The starting design was a 65-residue minibinder whose three helices lay against strands and loops of its target, a bacterial VOC domain-containing protein.

The target sequence: MNFTPSGLNHITIRVNRIDASKEFYGDILGFEVIRTMGQSMAVYDIGGGDTMVIVEAETSYDPTSRDFRVDHFGFYVDSAKKIDELAKYFREKEVTIMSGPANRKKGRFLFIADPDGNMIEFMFEEE

The starting binder: VSPEQARLDRIAARRAEATFRRVAKANGASDQEIENIVQSMYSAGLSGHQAGRLFRATTEWWRRR

Modelled complex:
């Protein structure tokens, strides 16, 4: 058997409050909504034919919890300048910046937090 | 989180920072690059646990070929 995946098709995360996450991912991050299913699920286009799904959790969890199964996830951007533009924009929108913007090898990075404490990385990397 | 766990988390974060500094320098980071990264994390006001997570993630980036 020759198994080689073509990429990561999607990730689904559970969120405490769907409306807060829709504001964050849809309005603040600007991801295009592909569809919703009832009041508890939304599907976002994150580029490359891939999607990100948010689902309202049945029970709330503490966003400051130490027990993360997924440590973080990240998105490429196409320039180091874009990292700086995002940092300025996130500061204006009062999004929590956890680290950066800063250089890293031949690239640049920025970490933010979503409303549930998920750690999100934006990165540029020279080829 | 309890005060004792917070203390343990800060200790672990300091150890993760030390590892980051050593690994980044061994892999070509300048002192300025290292300090910029460290200061960006402190300016965010992170808990010890959050800082530890970020130092470990950044260390792995520097280990990449």
């Amino acid at each position: 058997m020759n198994f080689t995946p073509s990429g990561l098709n999607h990730i689904t995360i559970r969120v405490n409050r769907i409306d807060a996450s829709k504001e964050f991912y849809g309005d603040i991050l600007g991801f295009e909504v592909i569809r919703t299913m009832g009041q508890s699920m939304a599907v976002y286009d994150i580029g490359g034919g891939d999607t990100m799904v948010i689902v309202e959790a049945e029970t709330s969890y503490d966003p400051t919890s130490r027990d993360f199964r997924v440590d973080h996830f990240g998105f490429y951007v196409d320039s180091a300048k874009k990292i700086d533009e995002l940092a300025k924009y996130f500061r204006e929108k009062e999004v929590t910046i956890m680290s950066g913007p800063a250089n890293r090898k031949k690239g640049r990075f920025l970490f933010i937090a979503d409303p549930d404490g998920n750690m999100i990385e934006f990165m540029f990397e020279e080829e | 989180v309890s005060p004792e766990q917070a203390r343990l988390d800060r200790i672990a974060a300091r150890r993760a920072e030390a590892t980051f500094r050593r690994v980044a320098k061994a892999n070509g980071a300048s002192d300025q690059e290292i300090e910029n990264i460290v200061q960006s994390m402190y300016s965010a006001g992170l808990s010890g646990h959050q800082a530890g997570r970020l130092f470990r993630a950044t260390t792995e980036w520097w280990r990449r070929r």

Every structure and effect described here was predicted by a model, and none was checked by experiment.

On the binder's first helix, Gln5 and Asp9 met target Arg66. The second helix and the following loop covered target Met98 to Gly100 and Phe109. From the third helix, Arg53 paired with target Asp71, Leu54 sat among mostly nonpolar side chains, and Trp61 and Trp62 leaned on target Arg104.

The first design changed binder His49 to Phe and Arg65 to Asn, and predicted binding was greatly improved. The histidine had touched only target Arg66, whereas the more hydrophobic phenyl ring also reached Phe68. Asn65 made a backbone hydrogen bond to target Lys105, which the arginine had only grazed, and binder Glu33 and Trp61 gained hydrogen bonds too. Either replacement could have been responsible, and both were carried forward in the current lead.

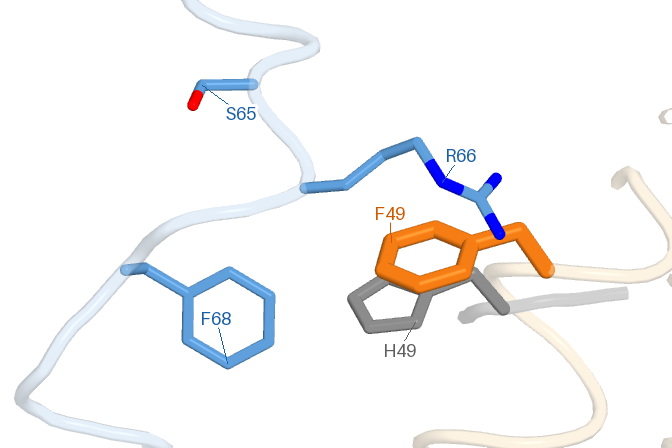
Binder His49 to Phe, with the old side chain in gray, the new one in orange, and target Ser65, Arg66 and Phe68 in blue. Only one of the repeated predictions is pictured each time, with dashes for its possible hydrogen bonds; some don't hold up in repeat predictions, and the text doesn't count them.

Changing Gln50 to Ala and Arg53 to Tyr was predicted to be severely damaging. The binder could no longer be placed reliably. Gln50 had merely brushed target Met98, but Arg53 had rested on Phe68 and Met119 while holding Asp71 by both side chain and backbone. The missing positive charge was therefore the likelier cause.

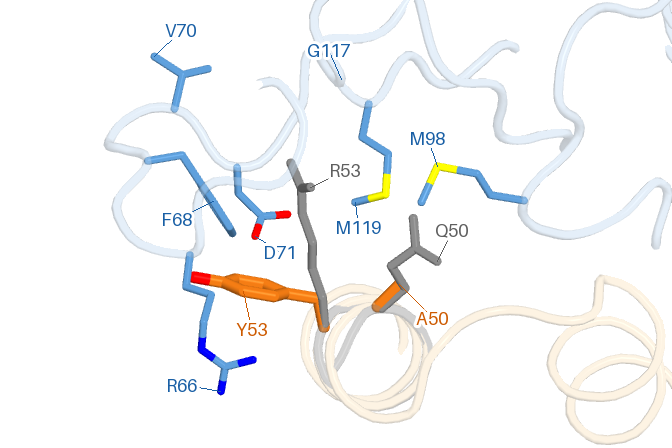
Arg53 to Tyr and Gln50 to Ala, overlaid on the earlier pose near target Phe68, Asp71 and Met98.

With Ile37 to Tyr and Arg53 to Ala, predicted binding was sharply reduced, and no dependable pose emerged. Alanine could offer no salt bridge to target Asp71, and tyrosine may have been too bulky where Ile37 had met target Phe109.

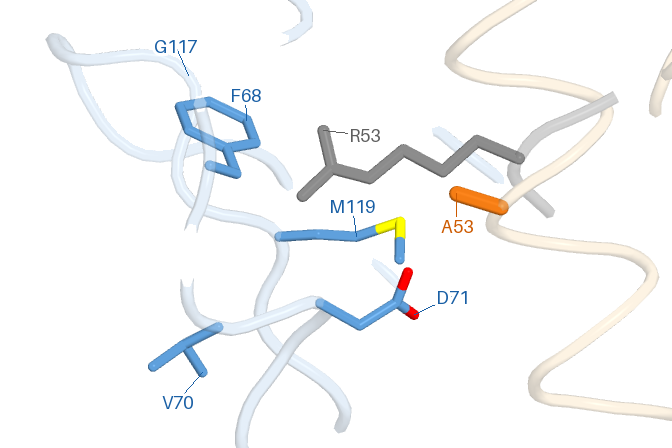
Arg53 to Ala beside target Phe68, Asp71 and Met119.

Ile37 to Leu and Met41 to Gln, both on the second helix, left predicted binding essentially unchanged. Leucine kept target Phe109 and added Ala102, while glutamine stayed against target Ser99 and hydrogen-bonded to it. Binder Ser40 lost its own bond to that serine, however, so gains and losses may have cancelled. Neither replacement was kept.

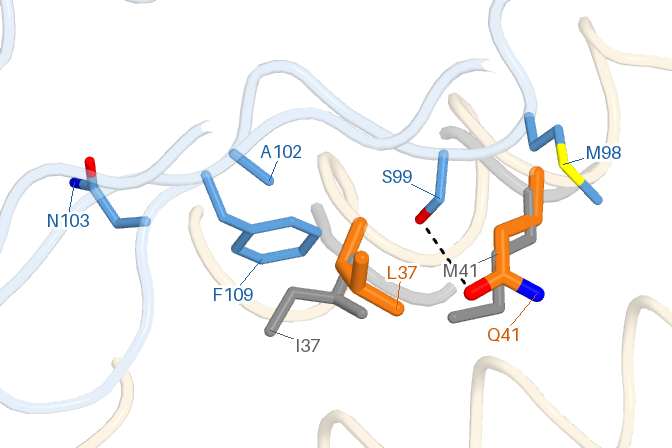
Ile37 to Leu and Met41 to Gln, with target Ser99, Ala102 and Phe109.

The next design combined Gln5 to Glu with Phe49 to Tyr, and predicted binding was greatly reduced. Position 5 lost its steady contact with target Arg66, despite the complementary charge. Tyrosine still touched target Arg66 and Phe68, though its hydroxyl may have been costly to bury there.

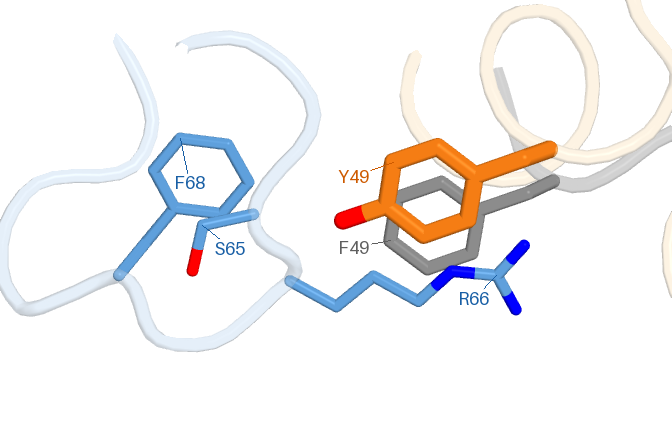
Phe49 to Tyr beside target Ser65, Arg66 and Phe68.

Phe49 to Trp together with Arg53 to Phe was predicted to be highly damaging. Both original residues had lain against target Phe68, and this design had no trustworthy placement. Aromatic bulk apparently could not stand in for the arginine's bonds to target Asp71.

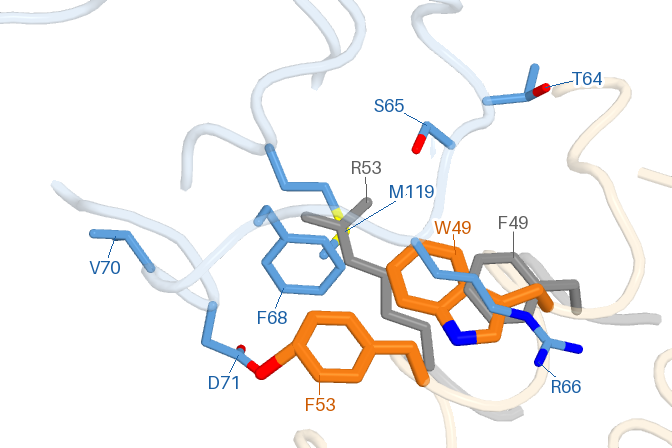
Arg53 to Phe and Phe49 to Trp, with target Arg66, Phe68 and Asp71.

On the first helix, Gln5 to Leu and Asp9 to Leu reduced predicted binding by a wide margin. Leu9 lay against target Arg66 and Leu5 hardly reached it, while the salt bridge from Asp9 was gone. Nonpolar contact seemed a poor exchange for polar partners around this charged side chain.

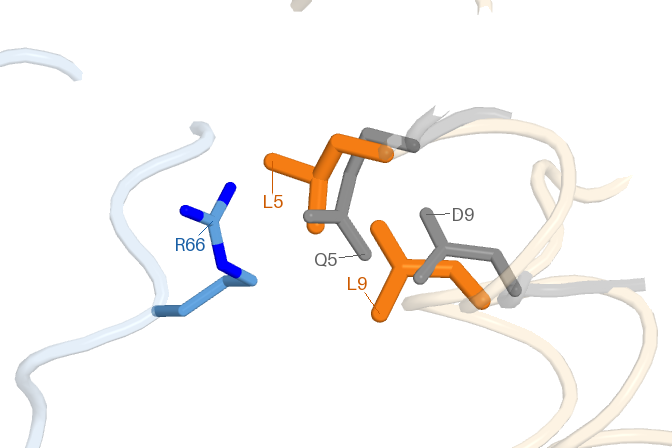
Asp9 to Leu and Gln5 to Leu around target Arg66.

A single replacement in the loop after the second helix, Ala44 to Asn, was predicted to be tolerated. Alanine had rested on target Met98, whereas asparagine only skimmed Ile97, Met98 and Ser99, and binder Met41 lost touch with Ser99. The amide found no hydrogen-bond partner on the target, and the current lead stayed as it was.

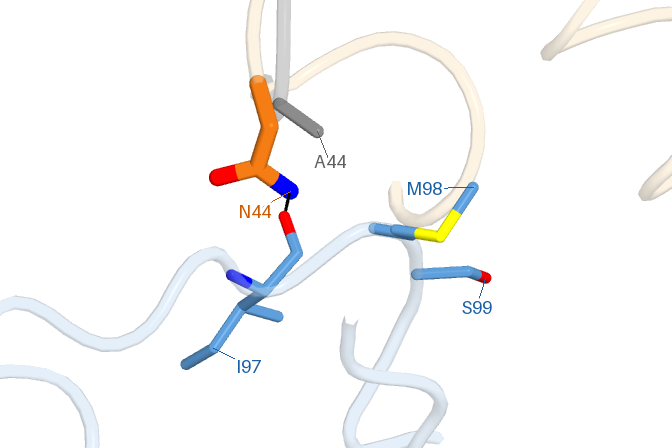
Ala44 to Asn beside target Ile97, Met98 and Ser99.

Near the end of the third helix, Trp62 to Tyr was predicted to be advantageous. The smaller ring kept the contacts with target Arg104 and Lys105, whose long side chains can lie along an aromatic face. It may also have let its neighbors settle closer, since binder Asn27 gained a backbone hydrogen bond to Lys105 and binder Glu33 reached Arg104. Tyr62 joined the current lead.

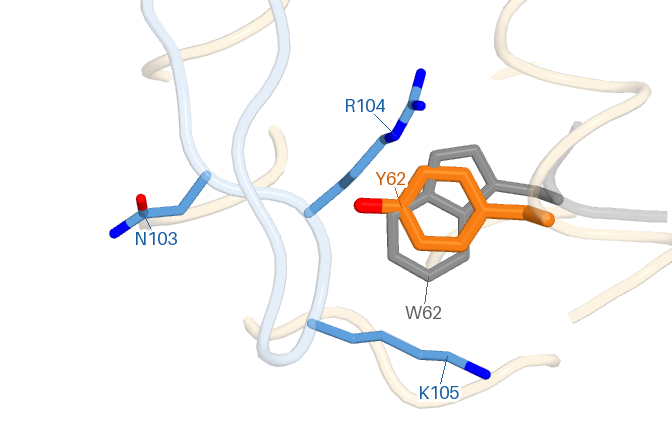
Trp62 to Tyr, with target Asn103, Arg104 and Lys105.

Predicted binding was about the same after Leu54 to Ile and Ala57 to Ile. Position 54 kept target Met98, Ser99 and Met119 but let go of Phe111, while the larger residue at 57 made firmer contact with target Asp71, His72 and Phe111. The packing seemed to have been redistributed for no net benefit, and the pair was not retained.

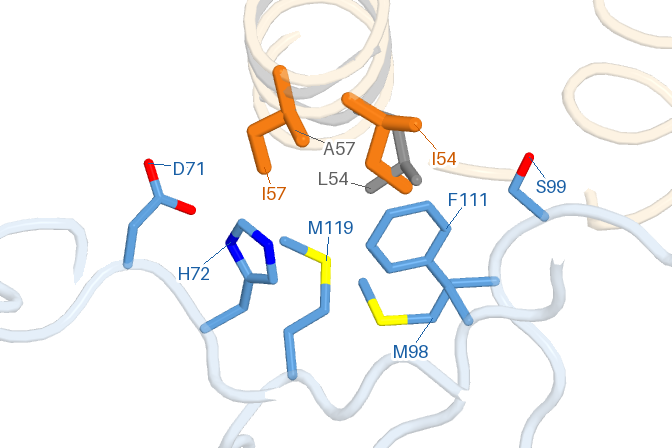
Leu54 to Ile and Ala57 to Ile among target His72, Met98, Phe111 and Met119.

Pairing Phe49 to Trp with Arg53 to Met greatly reduced predicted binding and left the binder's position uncertain. Methionine is long and flexible like arginine but uncharged, which suggested that those qualities were not enough opposite target Asp71.

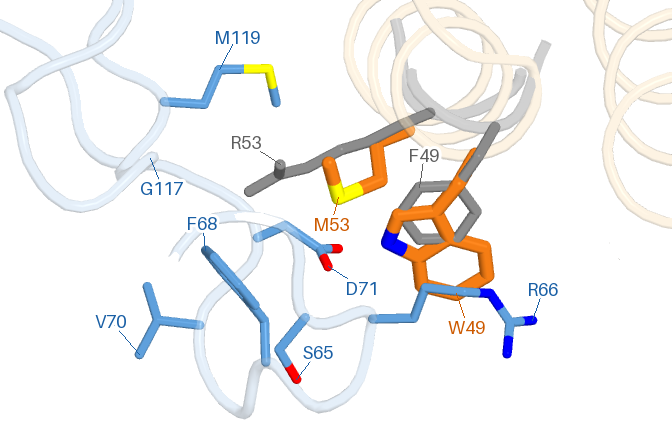
Arg53 to Met and Phe49 to Trp near target Arg66, Phe68 and Asp71.

Phe49 to Met with Arg53 to Glu was predicted to be very damaging. There was no reliable complex to inspect, but the old arrangement would have put a negative charge beside target Asp71 and left target Phe68 without its neighboring ring.

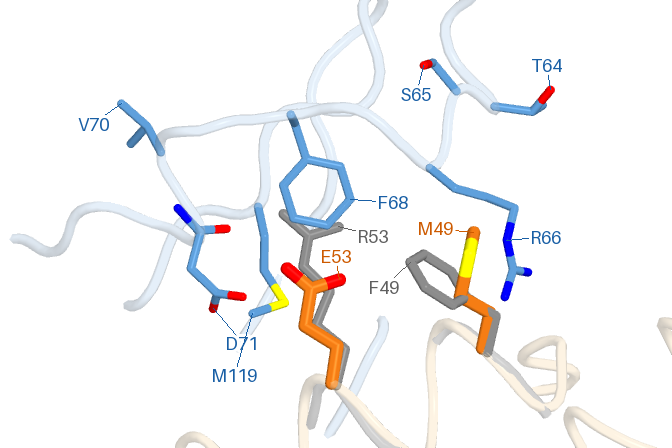
Arg53 to Glu and Phe49 to Met, overlaid on the earlier pose with target Arg66, Phe68 and Asp71.

When the design carried Phe49 to Tyr and Trp61 to Tyr, predicted binding was strongly reduced. Tyr61 preserved the tryptophan's contacts with target Arg104, Lys105 and Glu125, but Tyr49 lost target Phe68, and binder Asn27 lost its hydrogen bond. Both designs containing Tyr49 had now fared poorly, casting suspicion on the hydroxyl, although neither tested it alone.

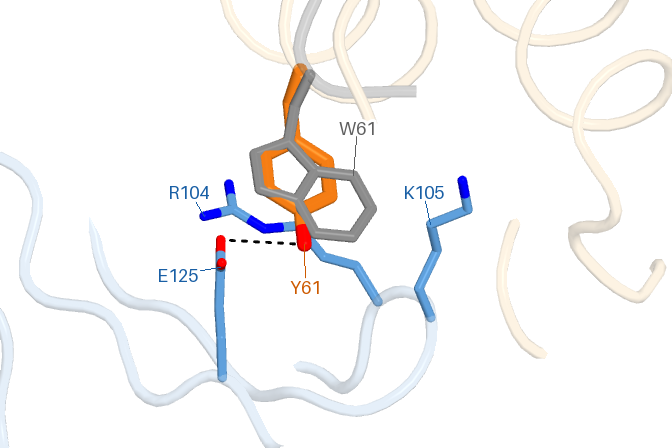
Trp61 to Tyr beside target Arg104, Lys105 and Glu125.

On the second helix, Glu33 to His and Ser40 to His were predicted to do substantial damage. His33 kept target Arg104 but lost Asn103 and the bond to the Lys105 backbone. The small Ser40 had hydrogen-bonded to target Ser99 and Gly100, whereas His40 bonded to the Pro101 backbone and touched Ala102. The new contacts apparently did not repay the loss of the old ones.

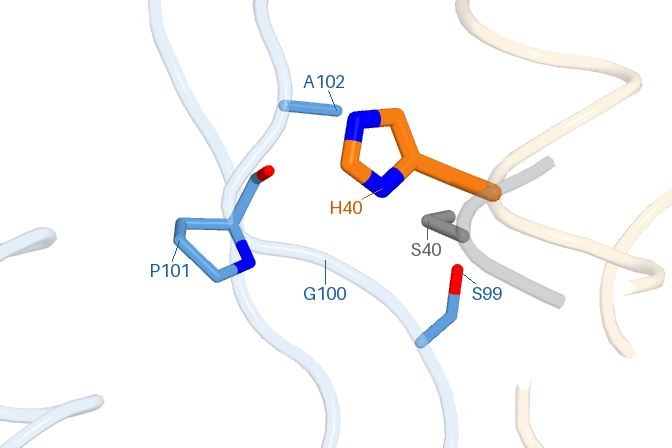
Ser40 to His along target Ser99, Gly100, Pro101 and Ala102.

Ala44 to Asn returned alongside Ala51 to Ile, and predicted binding was improved. In place of alanine's packing against target Met98, the asparagine now hydrogen-bonded to that residue's backbone and rested on Ile97. Binder position 51 had no lasting target contact before or after. Since Asn44 alone had been neutral in an earlier lead, Ile51 may have helped position the loop from within the binder, though the contacts did not establish this. Both entered the current lead.

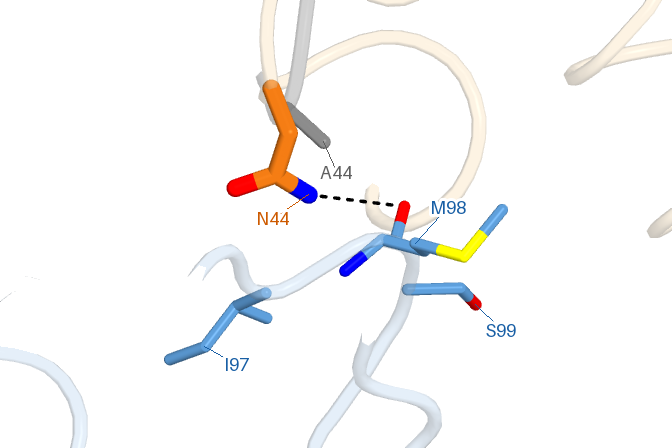
Ala44 to Asn, with target Ile97, Met98 and Ser99.

Asp9 to Tyr, on its own, reduced predicted binding. Tyrosine lay against target Arg66 and hydrogen-bonded to it, but the salt bridge disappeared, as did the contact from binder Gln5. As with leucine at this position, a neutral side chain seemed to serve the arginine less well than a carboxylate.

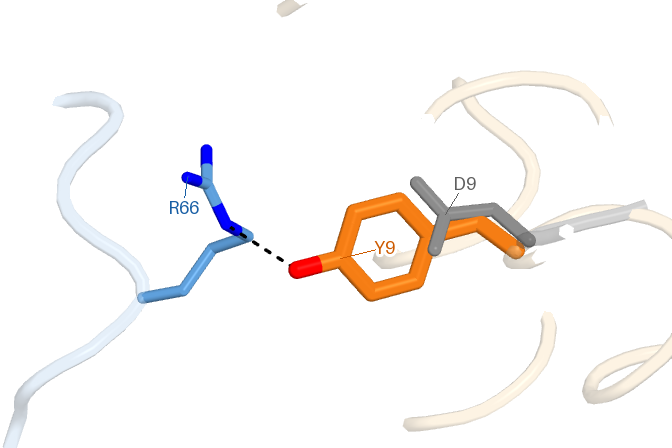
Asp9 to Tyr beside target Arg66.

Leu46 to Phe with Arg53 to Leu was predicted to be severely damaging. In the binder's loop, phenylalanine extended the contact from target Met98 to Thr96 and Ile97. Leu53, however, kept only target Phe68, giving up Met119 and every interaction with Asp71. That loss probably outweighed any benefit from the broader loop contact.

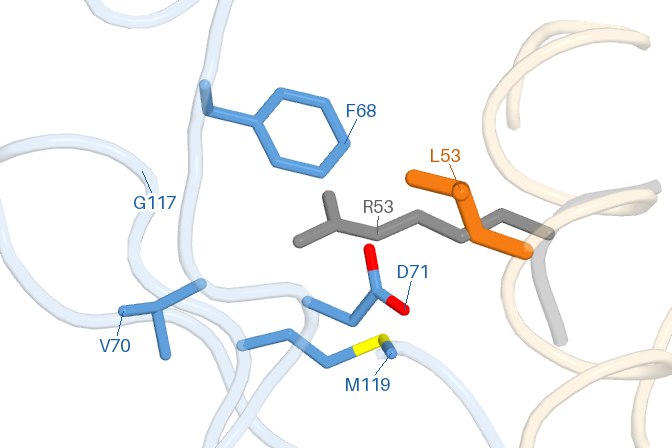
Arg53 to Leu near target Phe68, Asp71 and Met119.

With Ile37 to Val and Phe49 to Trp, predicted binding was reduced. Valine still met target Phe109, and tryptophan still met Arg66 and Phe68, but binder Gln5, Gln50 and Arg53 each lost some packing, perhaps nudged by the larger ring. Trp49 did allow a defined pose here, which pointed to the loss of Arg53 as the greater problem in the earlier Trp49 designs.

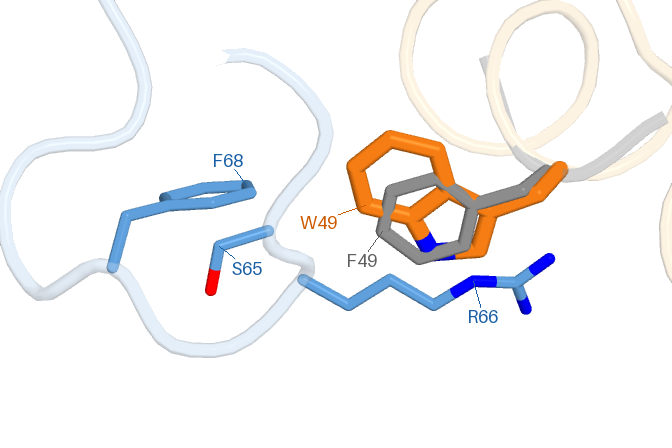
Phe49 to Trp beside target Ser65, Arg66 and Phe68.

The best design overall carried His49 to Phe, Arg65 to Asn, Trp62 to Tyr, Ala44 to Asn and Ala51 to Ile. Its predicted binding was greatly improved over the start, and its interface was modelled with confidence.

Its sequence: VSPEQARLDRIAARRAEATFRRVAKANGASDQEIENIVQSMYSNGLSGFQIGRLFRATTEWYRRN

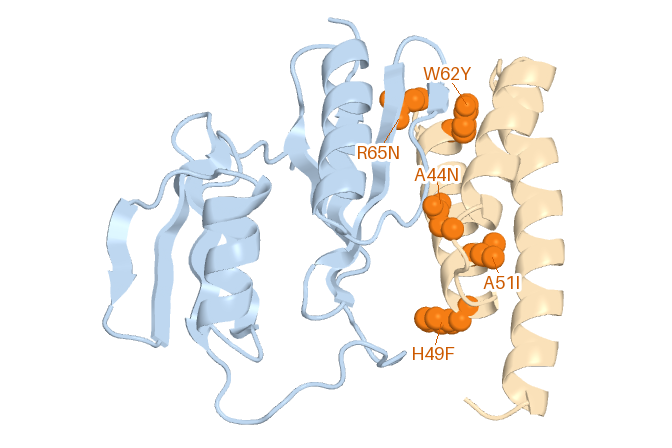
The whole final complex, with the target in pale blue, the binder in pale orange and the side chains that differ from the start as orange spheres.

For this target, the predictions favored above all an arginine at binder position 53, bonded to target Asp71 and lying across Phe68 and Met119. Every design that replaced it fared far worse, although each also carried a second replacement. Nearby they favored Phe49 against target Arg66 and Phe68, an acidic Asp9 opposite Arg66, and aliphatic side chains at 37 and 54 for target Phe109 and the Met98 patch. Along target Ile97 to Gly100, the preferred partners were compact hydrogen-bonding residues, Ser40 and Asn44, the latter in company with Ile51. Around target Arg104 and Lys105, they were the rings of Trp61 and Tyr62, supported by Glu33 and Asn65.

The predictions argued against trading either salt bridge for nonpolar or aromatic bulk. Less certainly, because those replacements came in pairs, they also disfavored tyrosine or tryptophan at binder position 49 and histidines at 33 and 40.